How substitutions in a 65-residue minibinder play out against StrG

The binder covers a patch of the target built from helices on one side and strand edges and loops on the other. The helical side offers a mix of greasy, polar and positively charged side chains. The strand and loop side offers an arginine, exposed backbone and several aromatic rings. The target is StrG, a bacterial streptomycin biosynthesis enzyme.

Target, StrG: MITVFRYDTSVYKFRDWAELVLGHQNLERINEKTLQNAKAPKNRVYQFITLMKNAFEADNDIRELFGQFVKNEVAIRIDFEPWLSIYPNFRVHEADQEATSPFHRDRDYLKERGSLKVWLPFTHVSKGGTLWVESEEGKKDYRPYEMKYGEALLFDSLNLEHGCFFNDSGSCRVSMDFIIRKNPMLV

Starting minibinder: MLTEEQQESLEKALERFYDIFDAIYEQYPNYEIIDIFNLEDGTLYVLEDEDTGERTTVFVPKEDN

Structures and outcomes here are all computed, not measured: each binding change reflects how a structure prediction model rates that variant's interface.

In the starting model, binder helix 1 lies against the target's helices, with L10 on L51, L14 on Q47 and T50, and F17 and F21 on Y46. Binder strand 1 runs along the target's N89 and R91, and R55 on strand 3 reaches P102, F103 and Y109. This design is the first parent, and a variant replaces it only if it is predicted to do better.

Round 1 combines L14A, N38S and L44F. The set is predicted to destabilize the complex, so the parent stays. In the parent, L14 packs on target Q47 and T50, L44 packs on Y109, and N38 hydrogen-bonds to N89 and the backbone of P88. The variant's pose is too uncertain to read new contacts. One plausible factor is that alanine fills less of the space beside Q47 and T50 than leucine does.

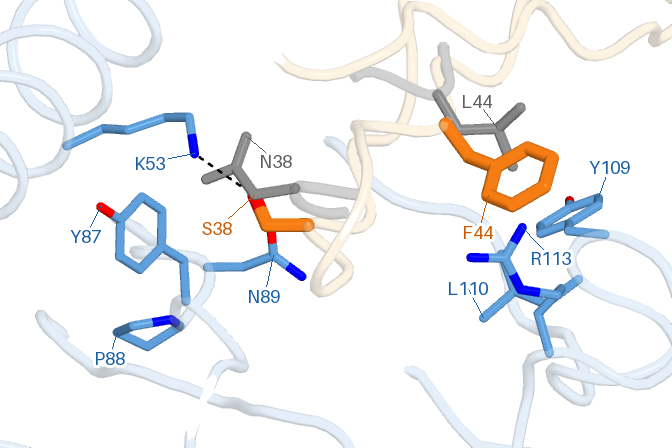
Close-up of N38S and L44F near target residues K53, P88, N89 and Y109, with the old side chain gray, the new one orange and the target blue. Each close-up shows one of several predicted models, with close polar atoms joined by dashes; a bond that most other predictions lack is treated as absent in the text.

Round 2 brings A13T, F17W and R55Y together. The modelled interface deteriorates, and the parent is kept. A13 sits against target N54 and F17 against Y46, while R55 packs on P102 and hydrogen-bonds to Y109 and the backbone of F103. Tyrosine lacks arginine's charge and reach, which may cost some of those contacts, but the model gives no dependable placement to confirm it.

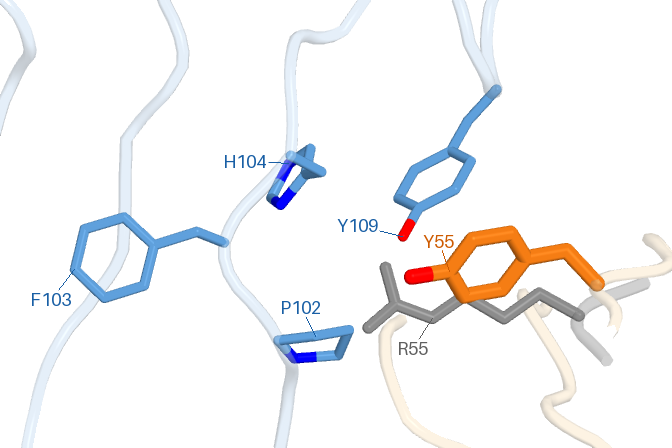
Close-up of R55Y beside target residues P102, F103, H104 and Y109.

Round 3 tries A13Q, D35Y, N38A and R55M. This combination is predicted to destabilize the complex severely, and the parent stands. D35 forms a salt bridge with target R91 and hydrogen-bonds to S101. Tyrosine cannot supply that negative charge, and alanine at 38 and methionine at 55 cannot make the side-chain hydrogen bonds of the residues they replace. Those losses probably add up, though their shares can't be separated.

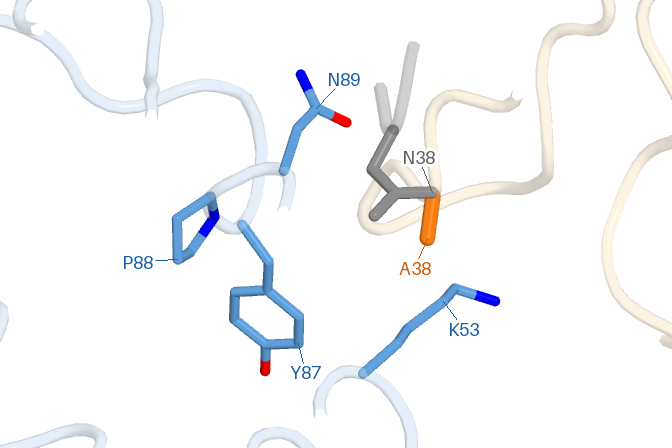
Close-up of N38A, with the variant laid onto the earlier design's pose, near target residues K53, Y87, P88 and N89.

Round 4 pairs E32W and N38E with R55Q. Again the modelled interface deteriorates, leaving the parent in place. E32 forms a salt bridge with target K42, and tryptophan has no charge to replace it, a likely part of the loss. The other two positions lose the parent's asparagine and arginine, and the new arrangement is not predicted firmly enough to describe.

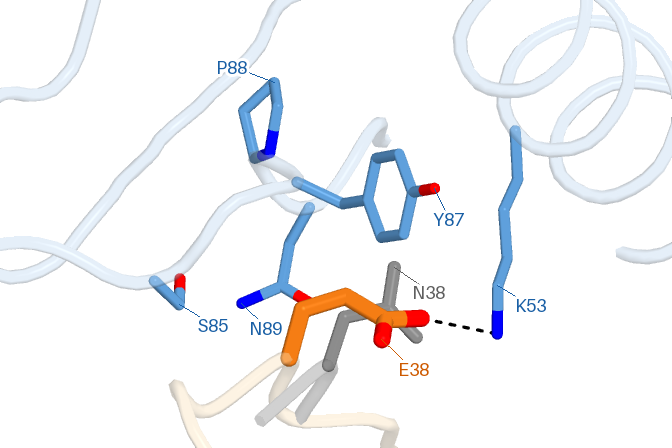
Close-up of N38E around target residues K53, S85, Y87, P88 and N89.

Round 5 is a single substitution, L10M on helix 1. Predicted binding is essentially unchanged, so the parent keeps its leucine. Both side chains pack on target L51. Methionine is also apolar and similar in size, which probably explains why so little changes.

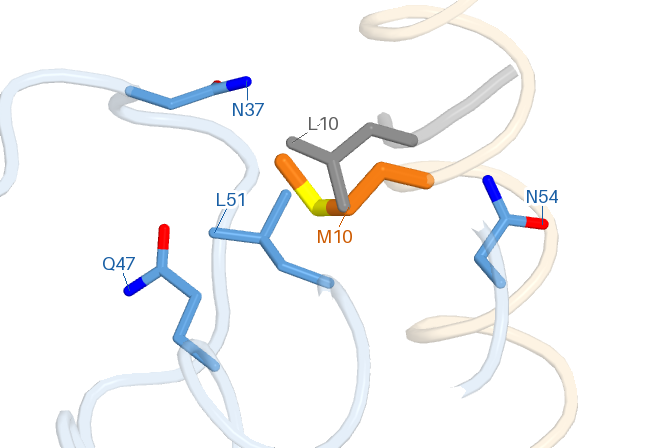
Close-up of L10M with target residues N37, Q47, L51 and N54.

Round 6 is another single substitution, Y45W on strand 2. It is predicted to stabilize the complex greatly, and W45 is carried forward in the new parent. Neither the tyrosine nor the tryptophan has a steady contact with the target, and E40 even loses its packing on S85. The contacts therefore don't explain the gain. Because nothing else changes, though, the predicted benefit does belong to this substitution.

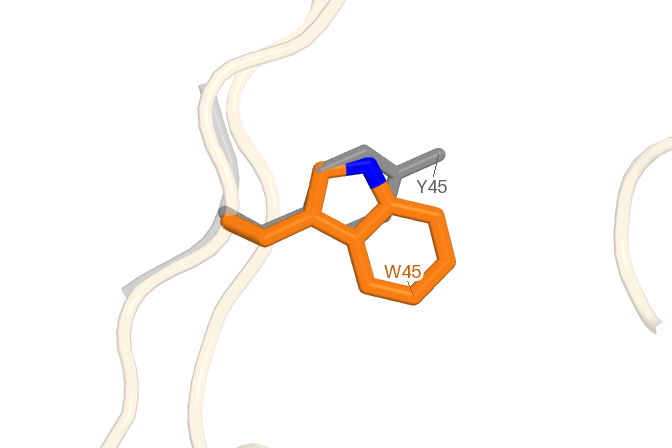
Close-up of Y45W, where no target residue is close enough to be drawn.

Round 7 puts L14S, Y18Q, T43Q and K62Y onto that parent. The modelled interface deteriorates sharply, and the parent remains. L14 is the main contact among the four, packing on target Q47 and T50. Y18 and T43 only graze K39 and K53, and K62 touches nothing steadily. Serine is small and polar, so losing the leucine's apolar packing is a reasonable suspect, but the variant's pose is unclear.

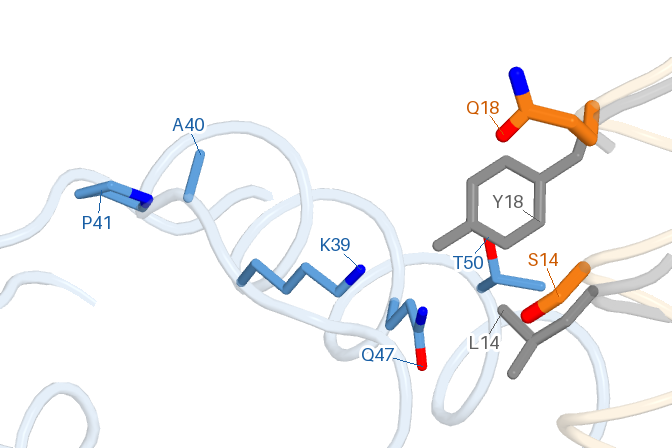
Close-up of L14S and Y18Q near target residues K39, A40, P41, Q47 and T50.

Round 8 changes F17L, I36D, F37Y and K62R. The set is predicted to stabilize the complex, and all four substitutions join the parent. L17 still packs on target Y46. D36 gains a salt bridge with R91 and a hydrogen bond to N89. Y37 keeps the packing on Y109 and L110 and adds hydrogen bonds to H104 and D106, while R62 now packs on Y87. The new polar contacts on strand 1 may account for much of the gain, though the four are not tested apart.

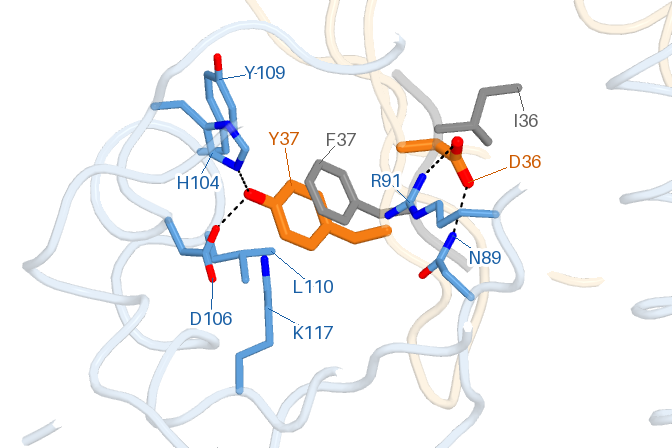
Close-up of F37Y and I36D with target residues N89, R91, H104, D106, Y109 and L110.

Round 9 introduces E11R, A13E and D36E. Together they are predicted to destabilize the complex, so D36 and the rest of the parent are retained. E36 keeps backbone hydrogen bonds to target N89 and R91 but loses the side-chain hydrogen bond to N89 and the salt bridge with R91. Glutamate has the same charge on a longer side chain, which may fit this spot less well. E13 packs on N54, and R11 finds no steady contact.

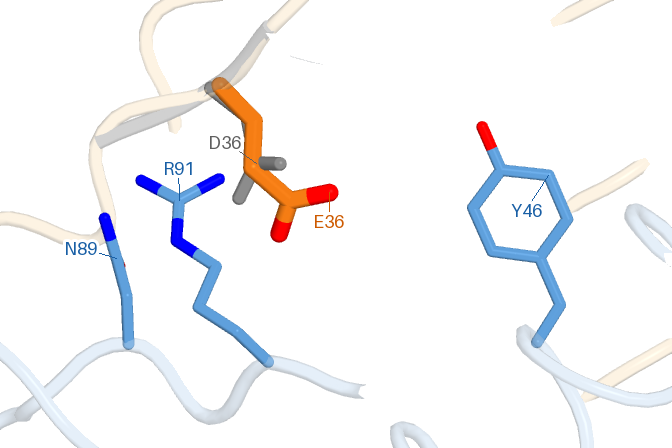
Close-up of D36E near target residues Y46, N89 and R91.

Round 10 offers L14F, D35E, E40D and L44R. The modelled interface deteriorates, and none of them is adopted. F14 still packs on target Q47 and T50, and E35 keeps the salt bridge with R91. D40 holds R181 but loses R113. L44 packs on Y109, whereas R44 only grazes it; a charged side chain probably suits that aromatic contact less well than leucine.

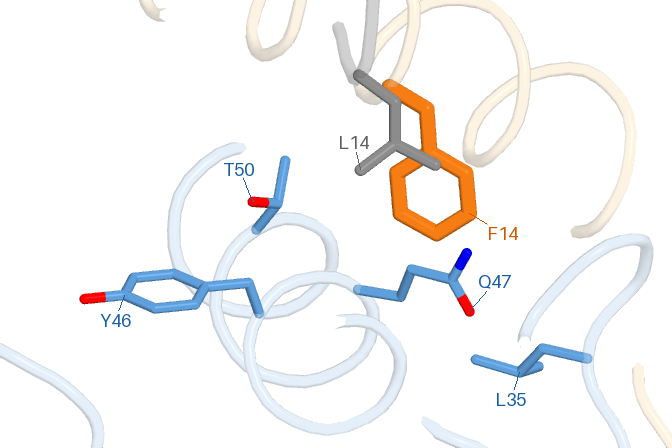
Close-up of L14F with target residues L35, Y46, Q47 and T50.

Round 11 combines L10M, Y18D, I33V and D35N. This time the complex is predicted to be stabilized, and all four are carried forward. M10 stays on target L51, D18 now packs on K39, and V33 reaches Y46. N35 gives up the salt bridge with R91 but hydrogen-bonds to both R91 and H104. With D36 already supplying a negative charge to R91, a second one at 35 may be dispensable.

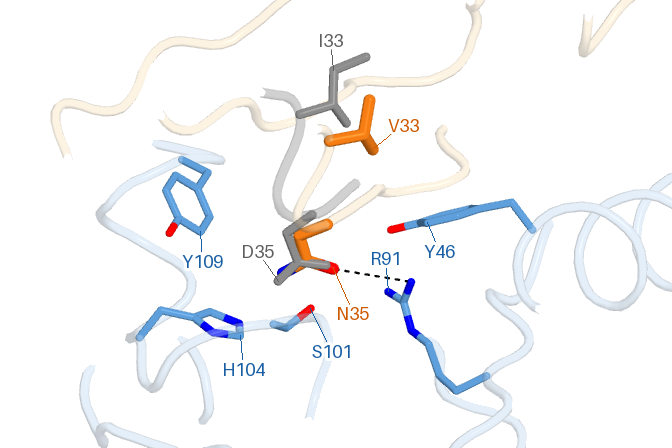
Close-up of D35N and I33V with target residues Y46, R91, S101, H104 and Y109.

Round 12 tests D18P, D19E, I34V and R62K. Predicted binding hardly moves, so the parent is left as it is. P18 still packs on target K39, and V34 keeps both its packing on P102 and its backbone hydrogen bond to S101. K62 loses R62's salt bridge with E57 and packing on Y87. Most of the swaps are mild, which may be why the total barely shifts.

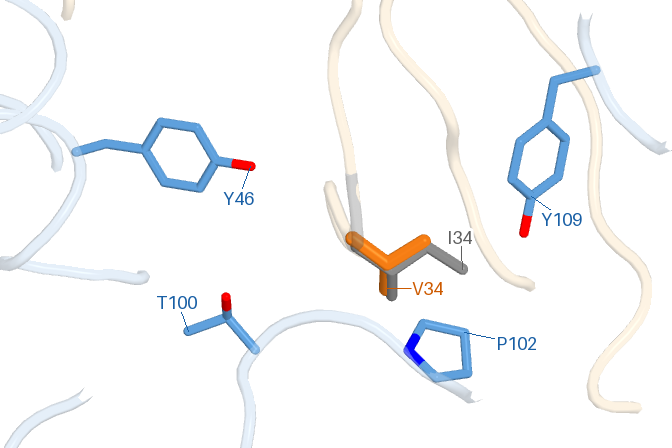
Close-up of I34V near target residues Y46, T100, P102 and Y109.

Round 13 makes the substitutions A13G, Y25R, L39Y and E40D. The complex is predicted to be strongly destabilized, and the parent holds. Y25 packs on target K42, but R25 has no steady contact; two positive charges would tend to repel, which may contribute. Y39 trades L110 and R113 for R181, and D40 loses the salt bridges E40 makes with R113 and R181. G13 only grazes N54.

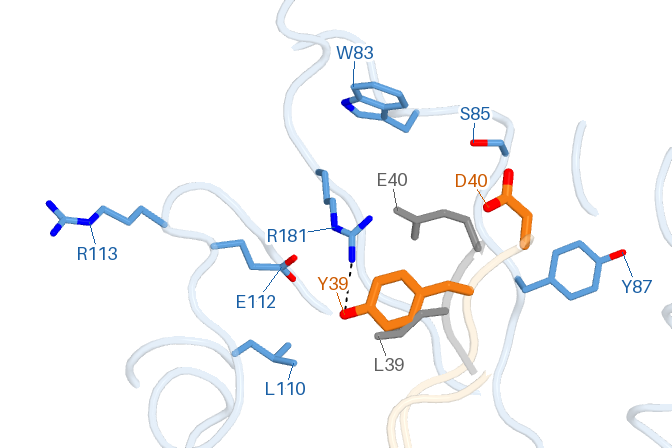
Close-up of L39Y and E40D around target residues W83, S85, Y87, L110, R113 and R181.

Round 14 has Q6V, A13G and E63Q. The modelled interface improves, and the three substitutions enter the parent. Q6 has no steady target contact, while V6 packs on A55, A58 and D59. An apolar side chain beside those alanines is a sensible candidate for the gain. G13 gives up A13's packing on N54, and residue 63 touches nothing steadily either way.

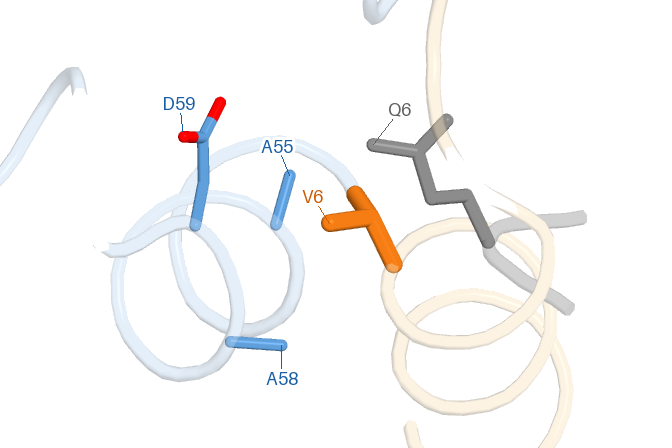
Close-up of Q6V, with the old binder laid onto the new pose, near target residues A55, A58 and D59.

Round 15 applies L2F, F21S, D36P and L44I. It is predicted to destabilize the complex badly, so the parent survives. F2 still packs on target L20 and V21, and I44 behaves much like L44. S21, however, loses F21's packing on N43 and Y46, and P36 loses the salt bridge with R91. Removing an aromatic ring and a charge that both have partners likely explains much of the drop.

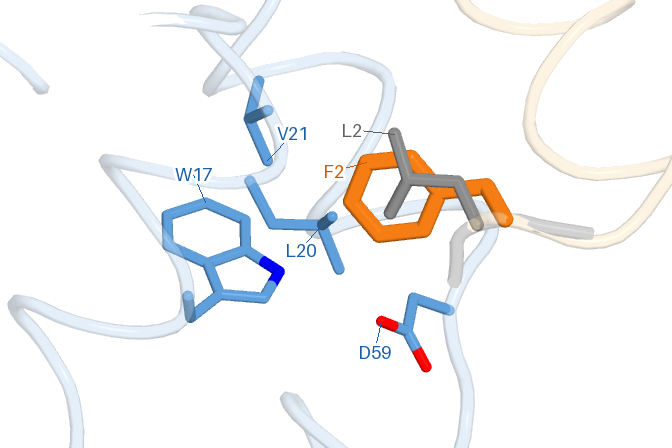
Close-up of L2F with target residues W17, L20, V21 and D59.

The best design overall is therefore the round 14 variant, with predicted binding far stronger than the start's.

Final minibinder: MLTEEVQESMEKGLERLDDIFDAIYEQYPNYEVINDYNLEDGTLWVLEDEDTGERTTVFVPRQDN

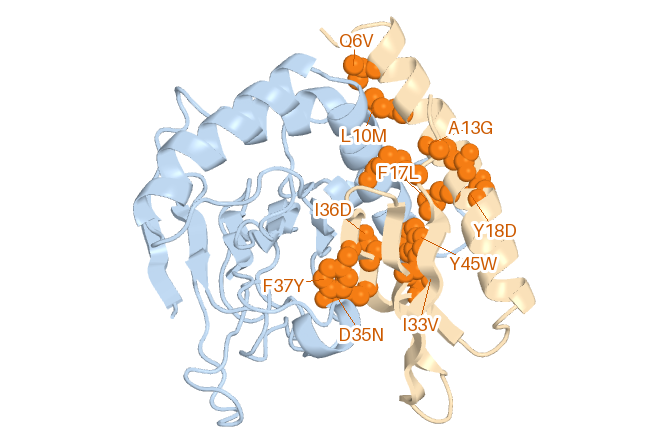
The whole final complex, with the target pale blue, the binder pale orange and the side chains that differ from the start shown as orange spheres.

So what does this target want? The predictions favor an apolar face on helix 1. Positions 6, 10, 14 and 17 meet the target's L51, A55, Y46 and neighbors, and F21 adds an aromatic ring against Y46. Leucine or methionine serves at 10. At 14, alanine, serine and phenylalanine all appear only in losing sets, so leucine is the safer choice.

On strand 1, the predictions favor aspartate at 36 facing R91, asparagine at 35 and 38, and tyrosine at 37, where it can both pack and hydrogen-bond. Glutamate and proline at 36 each come with losses. Arginine at 55 is worth keeping near P102 and Y109, since tyrosine, methionine and glutamine there all sit in losing sets. Tryptophan at 45 has the clearest individual support, even though its contacts don't say why.

What to avoid, on these predictions, is stripping apolar bulk from the helix face, removing the charge that pairs with R91, or placing a positive side chain near K42. Most of these substitutions were tested in company, so treat the single-position lessons as leads, not proof.